# Varying a nanobody against a DUF2218 domain-containing protein

The starting design is a 119-residue nanobody modelled against a DUF2218 domain-containing protein from Frigoribacterium.

Target sequence: MITATATVHTAHDAAGLFWLSRRLLSEHVAARVDEGQYLVQLADAGTVLLTETPEMLRFDVVVRDELSARRTRRALSAALHRLSPGAVSAMTWQVDALGSEPLPA

Starting design: EVQLVESGGGLVQPGRSLTLSCAASGFTSDSDTTGWYRQAPGKQRELVAAIDDRGTGYGDSVKGRFTISRDNAKNSIYLQMNSLRPEDTALYYCARDRSPLGLIIKFVWGQGTQVTVSS

A model of the two together, with the target as the first chain:
Amino acid sequence: MITATATVHTAHDAAGLFWLSRRLLSEHVAARVDEGQYLVQLADAGTVLLTETPEMLRFDVVVRDELSARRTRRALSAALHRLSPGAVSAMTWQVDALGSEPLPA
Amino acid sequence: EVQLVESGGGLVQPGRSLTLSCAASGFTSDSDTTGWYRQAPGKQRELVAAIDDRGTGYGDSVKGRFTISRDNAKNSIYLQMNSLRPEDTALYYCARDRSPLGLIIKFVWGQGTQVTVSS
């Protein structure tokens, strides 16, 4: 299992982040797990953890492998673009192994 | 249980203004996110404007023309619609996010109010 994190910014800063978050939550099954944190079920991207901050939206996922991580990245990007075309000004993607230490050679 | 009632719709000419109101009854919280949605014939319902304690947001097609606001004392939200266009014709709904921690987000919906923009 590996973790992947997306950091999403909008061209219109806080107002754009608010709008994108509300669009996402209005169109998907989601559960609030803390203030500003939601588990969101995306159709082709599976379940993601959304964290709202004043500066960006953070999405965390746990996936099987790097191939799954790439598929989730594409599905998340497509979902955000569909919900608000042109709103995302930057999206970074970072993959890390969940609880991993380098295996001995 | 929360009930939402929209009002203020009507038939207007292009370029005119309307104000929609949504009154809530029952228990509400100022931290609830509330929004206006619309559904035109043959189209999916779309979020038009949203408001909560952090601020407001608008869809690109209405930004600069529509303004969402709220009056917590009256348990009401409003949508001021200026410079109306024929493509704004739709059934307008208000909705409120009522989600305790750890539960599925469930939106409460009103019955809708019709806005028709036609010359």

Every structure and binding outcome here is a computed prediction, not a laboratory measurement. Numbering runs sequentially along each chain and follows no antibody scheme.

The nanobody covers a helix and a neighbouring strand of the target. On the helix, binder T33 hydrogen-bonds to target R22, while A50, D52 and R54 of the binder's CDR2 loop gather around target F18. Binder R54 also forms a salt bridge with target E52, but lies near the like-charged target R22. From the framework, L47 rests against target W19, R22 and R23, and Y37 against target S26.

The binder's CDR3 follows the strand. Its G102 and L103 make backbone hydrogen bonds with target R32, as I105 does with target A30. The I105 side chain nestles among target L25, A30 and Y38. Binder L101 lies over target R32, V33 and D34, while binder I104 and F107 meet target V29 and S26, respectively.

Each variant is made from, and compared with, the best design so far, called the parent sequence.

## 1. F107Y

Our model suggests that F107Y enhances recognition of the target. In CDR3, phenylalanine rests against target S26, whereas tyrosine only grazes L25 and S26. The added hydroxyl may suit the polar backbone nearby, although these light contacts do not explain the gain. Y107 is carried forward.

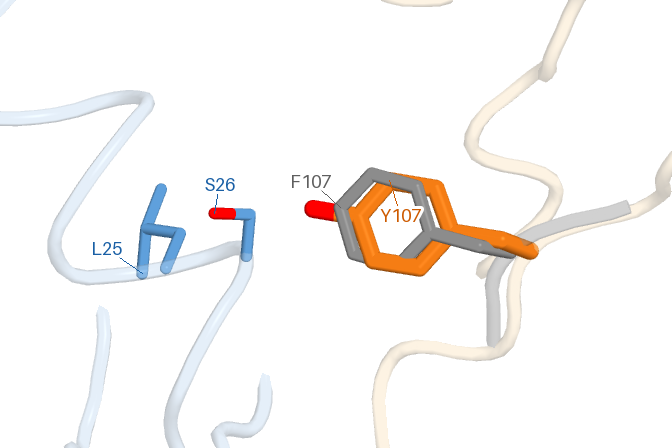
F107Y beside target L25 and S26, with the old side chain gray, the new one orange and target residues blue. The close-ups each come from a single predicted structure, whose polar contacts are dashed; only those that persist from model to model count as bonds in the text.

## 2. I104L

Binding-wise, the I104L variant is predicted to be essentially unchanged. This CDR3 isoleucine leans on target V29, while its isomer leucine skims V29, A30 and A31. Contacts seen in the starting design return, between binder L103 and target R32 and between binder I105 and target L25, without evident benefit. The parent sequence keeps I104.

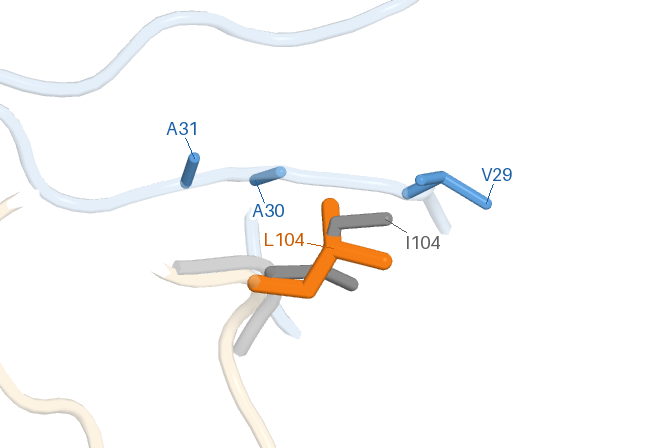
I104L with target V29, A30 and A31.

## 3. I104W

The I104W variant, set against the parent sequence, is modelled as a roughly equivalent binder. Tryptophan spreads beyond target V29 onto A30, A31 and Q41, and binder T33 and L103 gain contact with target R22 and R32, respectively. Covering more surface does not necessarily improve a design, and I104 stays.

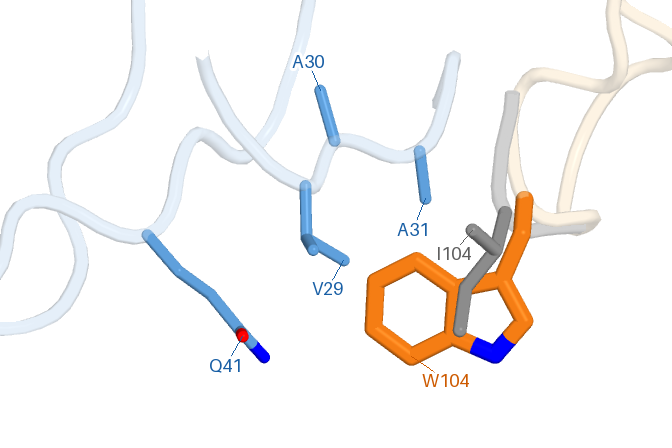
I104W with target V29, A30, A31 and Q41.

## 4. G57E

Predicted affinity for the target after G57E is greatly reduced. This CDR2 glycine sits just within reach of target F18 and W19. With glutamate, the model cannot place the nanobody reliably, so there are no new contacts to interpret. A charged side chain may fit poorly beside those aromatic rings. G57 is retained.

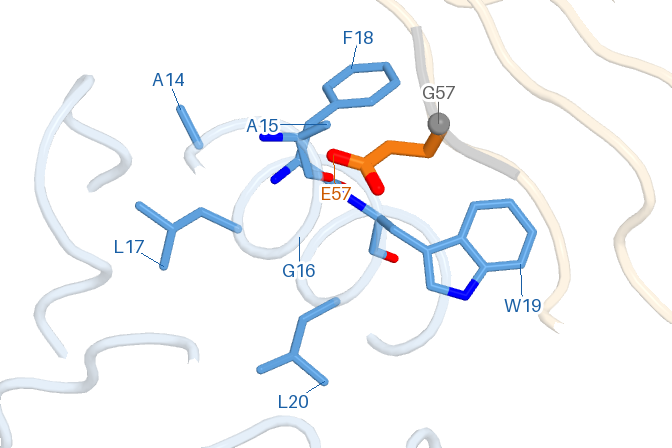
G57E laid onto the parent's pose, with target residues A14 to L20, including F18 and W19.

## 5. L101F

Our model suggests that L101F has little effect on recognition. In CDR3, leucine lies across target R32, V33 and D34, and phenylalanine keeps only R32 and D34. The hydrogen bond from binder T33 to target R22 also disappears. Either hydrophobic residue seems acceptable, and L101 remains.

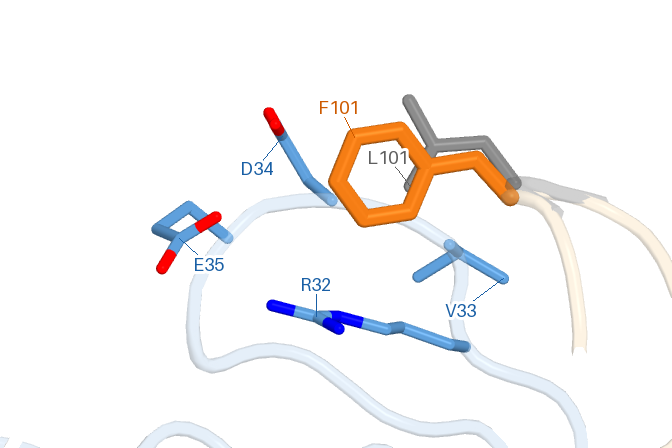
L101F with target R32, V33, D34 and E35.

## 6. G57I

In predicted binding, the G57I variant is severely impaired. Glycine's glancing approach to target F18 and W19 gives way to a complex too uncertain to read. Isoleucine is uncharged, so charge alone cannot explain both results at this position. Lack of room, or a backbone shape that favors glycine, is more plausible. The mutation is dropped.

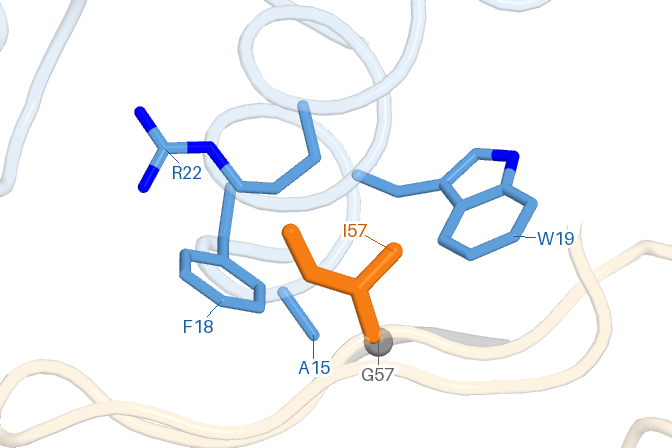
G57I laid onto the parent's pose, with target A15, F18, W19 and R22.

## 7. S31R

Compared with the parent sequence, S31R is expected to bind about equally well. The CDR1 serine has no stable contact with the target. Arginine just reaches target E35 without forming a salt bridge, and binder T33 settles against target R22. Opposite charges that meet so loosely seem to add little, and S31 stays.

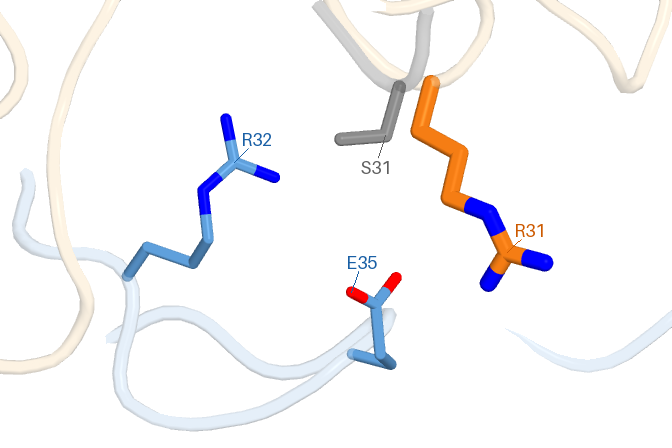
S31R with target R32 and E35.

## 8. D97E

Computed affinity after D97E is improved. Aspartate at this CDR3 position makes no lasting target contact, whereas glutamate forms a salt bridge with target R22. The charge is the same, so the extra methylene probably supplies the necessary reach.

Around it, binder T33 gains contact with target R22 as binder A50 loses it. Binder S99 now rests against target R32, and binder L103 regains its backbone bond to that residue. E97 joins the parent sequence.

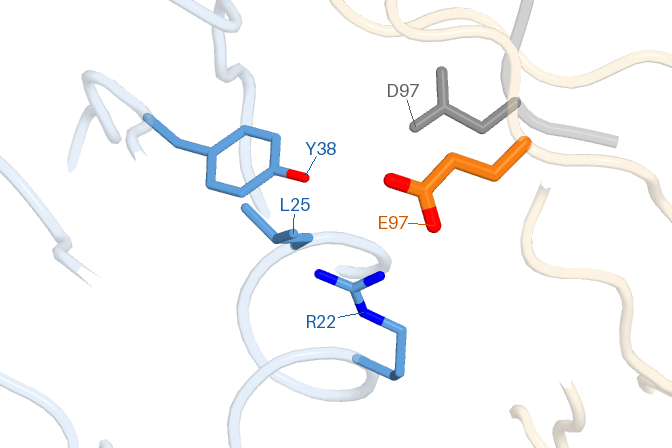
D97E with target R22, L25 and Y38.

## 9. Y58F

The model suggests that Y58F leaves recognition much as it was. With or without its hydroxyl, this CDR2 ring only brushes target W19, so the hydroxyl appears to contribute little. Y58 is kept.

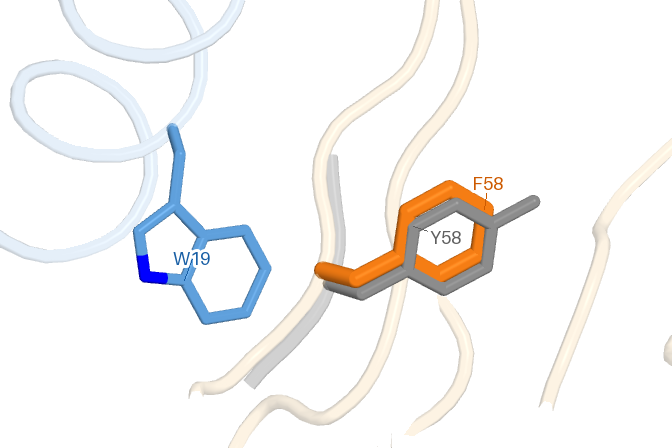
Y58F with target W19.

## 10. L103E

Binding-wise, the L103E variant is predicted to be improved. Both residues at this CDR3 position bond to target R32 backbone to backbone, so the contacts do not explain the difference. Glutamate may tolerate solvent better than leucine, or feel a distant attraction to that arginine, but no salt bridge appears. E103 is carried forward.

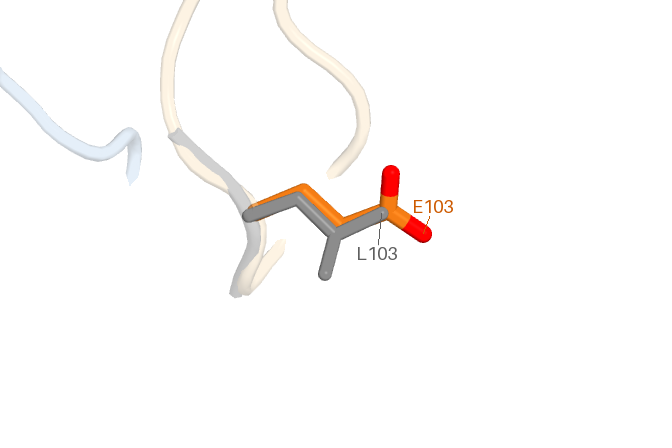
L103E, with no target residue near enough to be drawn.

## 11. G102Y

Set against the parent sequence, G102Y is a comparable binder in the model. Tyrosine preserves the CDR3 backbone bond to target R32 and adds contact with target V33. Unlike binder G57, this glycine can apparently give way to a large residue, but with no clear advantage, G102 stays.

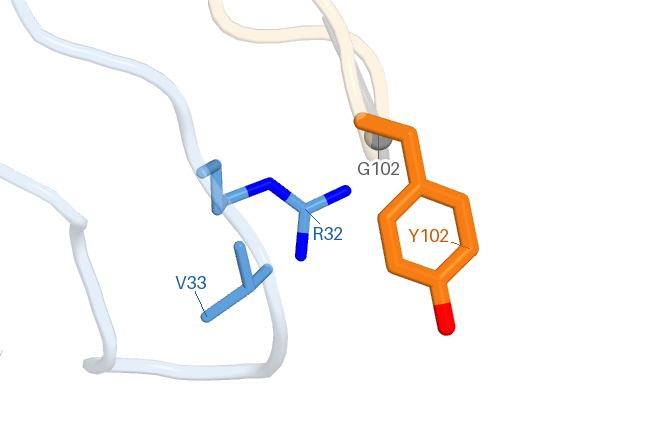
G102Y with target R32 and V33.

## 12. E97R

Predicted affinity after E97R falls sharply. The salt bridge to target R22 is replaced by a close approach of like charges, and a new hydrogen bond to target Y38 does not compensate. Binder R54, I104 and I105 also lose their respective contacts with target F18, V29 and L25. Repulsion probably unsettles the wider interface, consistent with a need for both negative charge and reach. E97 is retained.

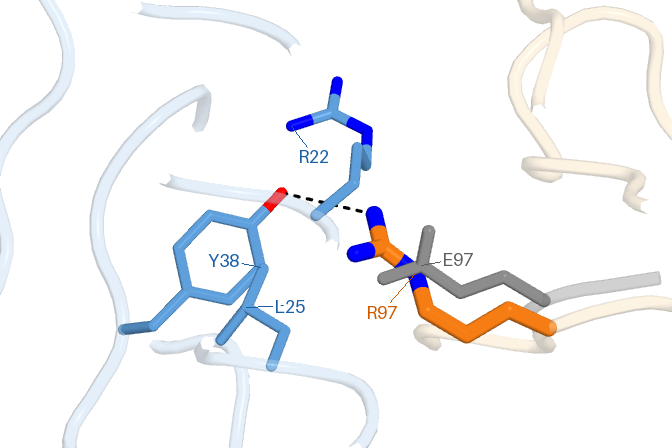
E97R with target R22, L25 and Y38.

## 13. I104Y

Our model suggests that I104Y makes little difference to recognition. Tyrosine keeps the contact with target V29 and extends to A31, while binder Y107 gains a hydrogen bond to the backbone of target S26. As with tryptophan, the larger footprint brings no clear reward, and I104 remains.

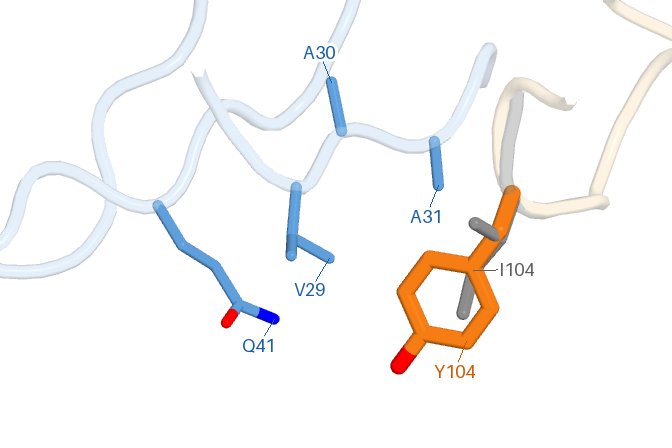
I104Y with target V29, A30, A31 and Q41.

## 14. Y107K

In modelled binding, the Y107K variant is impaired. In the current parent, tyrosine hydrogen-bonds to the backbone of target L25. Lysine instead lies against target S26 and bonds to its backbone, and binder I105 loses contact with target L25. A rigid ring with a polar tip may support this corner better than a flexible, charged chain. Y107 stays.

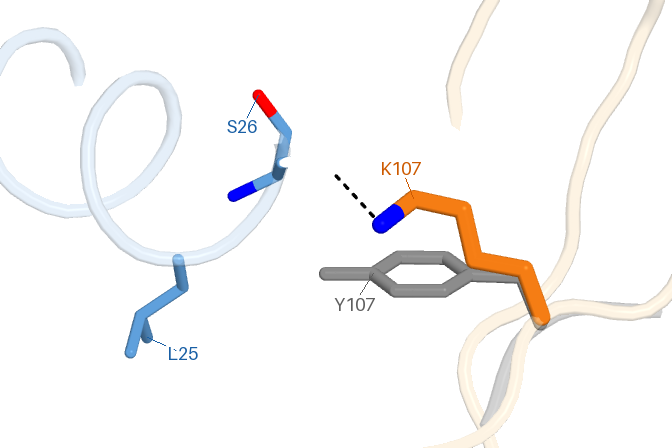
Y107K with target L25 and S26.

## 15. D52Y

Relative to the parent sequence, D52Y is predicted to be a much weaker binder. Tyrosine touches target F18, as the CDR2 aspartate does, but binder R54 loses its own contact with F18 and moves away from target R22. Neither that separation of like charges nor a new contact between binder Y107 and target S26 offsets the loss. The aspartate may help position R54, and it is kept.

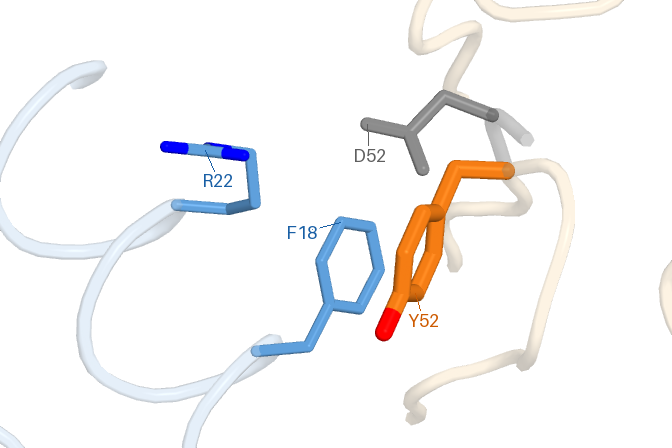
D52Y with target F18 and R22.

## 16. D52V

Computed affinity after D52V is greatly reduced. Valine maintains contact with target F18, yet binder R54 again withdraws from target F18 and R22. Since a small and a large replacement behave alike, the likelier cause is the missing carboxylate, which may balance the nearby arginines. D52 remains.

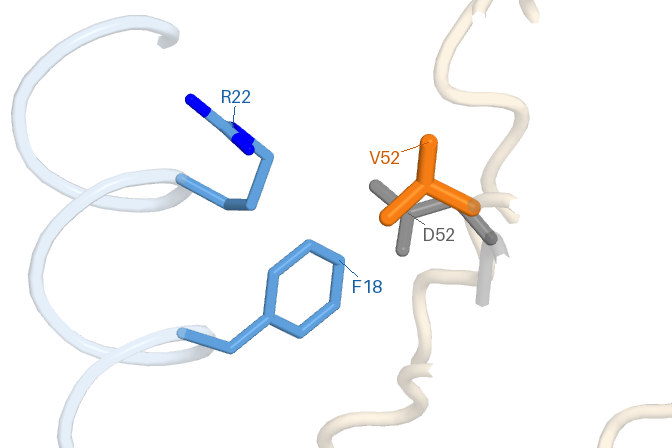
D52V with target F18 and R22.

## 17. G57M

Our model suggests that G57M strongly hinders recognition. Where glycine grazes target F18 and W19, methionine presses against A15 and F18. Binder Y107 gains contact with target S26, but binder T33 loses its hydrogen bond and packing with target R22, and binder E103 loses its backbone bond to target R32. Added bulk may lever the nanobody out of position, which would also fit the glutamate and isoleucine results. G57 stays.

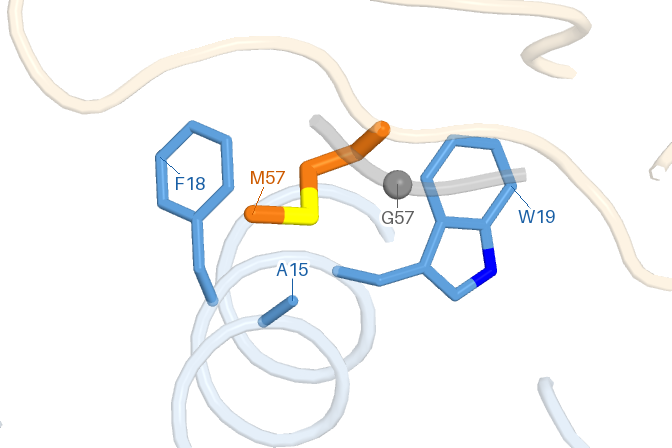
G57M with target A15, F18 and W19.

## 18. I104L

Binding-wise, I104L is predicted to be about neutral in a parent that now carries E97 and E103. Leucine trades isoleucine's contact with target V29 for one with A31. The strand seems to accept either arrangement, and I104 is kept.

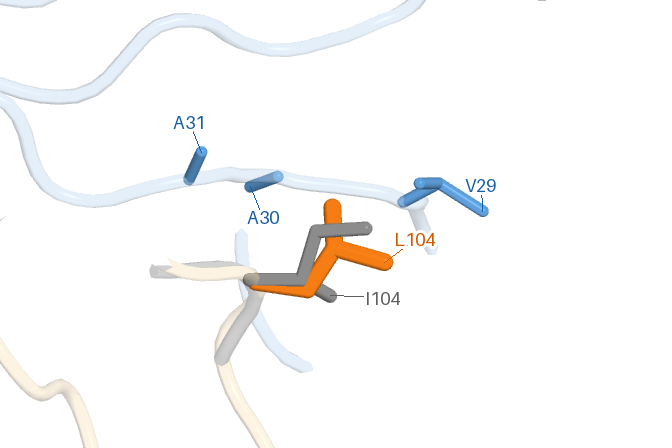
I104L beside target V29, A30 and A31.

## 19. G59M

The G59M variant, set against the parent sequence, is an approximately equivalent binder in the model. This CDR2 glycine lightly touches target W19, and methionine lies more fully against the ring. There appears to be room for a side chain but little to gain from this one, so G59 remains.

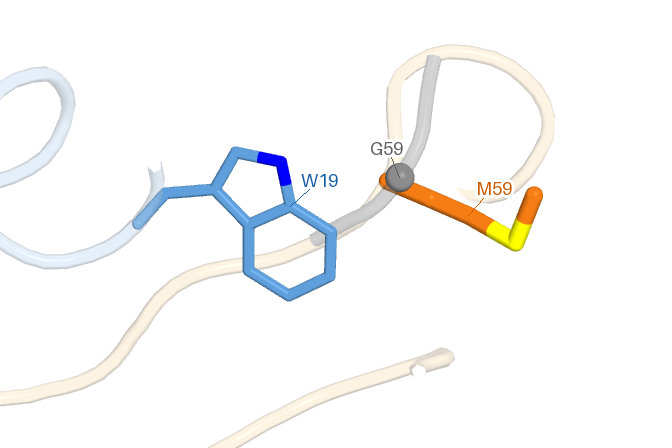
G59M with target W19.

## The final design and what the target wants

The best design carries F107Y, D97E and L103E. It is predicted to bind far better than the starting design, with moderate confidence in the modelled interface.

Final design: EVQLVESGGGLVQPGRSLTLSCAASGFTSDSDTTGWYRQAPGKQRELVAAIDDRGTGYGDSVKGRFTISRDNAKNSIYLQMNSLRPEDTALYYCARERSPLGEIIKYVWGQGTQVTVSS

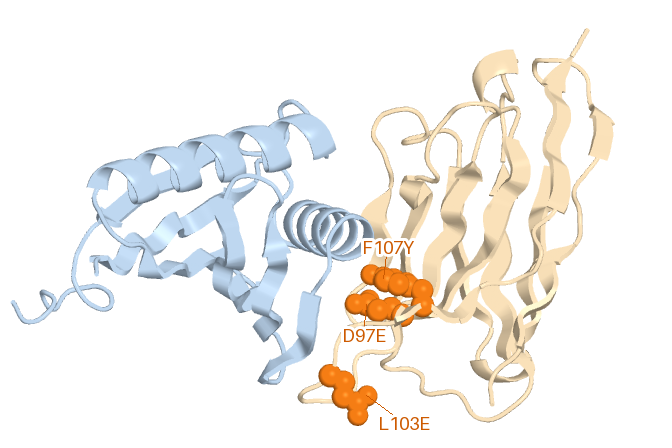
The whole final complex, with the target pale blue, the binder pale orange and the side chains of E97, E103 and Y107 as orange spheres.

On the helix, the predictions favor polar partners for target R22: an acid long enough to reach it from binder position 97, alongside the hydrogen bond from binder T33. They also favor aspartate at binder position 52, beside R54, and tyrosine at 107, which bonds to the backbone of target L25. Binder L47 and A50 provide nonpolar contact with target W19 and F18, though neither is varied here.

Along the strand, the favored design keeps the backbone bonds from binder positions 102, 103 and 105, with hydrophobic I105 tucked against target L25 and Y38. Glutamate is preferred to leucine at 103, for reasons the contacts leave open. The substitutions tried at binder positions 31, 58, 59, 101, 102 and 104 make little predicted difference, even when they add contact.

The predictions argue most strongly against placing arginine at binder position 97, replacing D52 with a hydrophobic residue, or adding bulk at G57. Lysine at 107 is also disfavored, though less severely.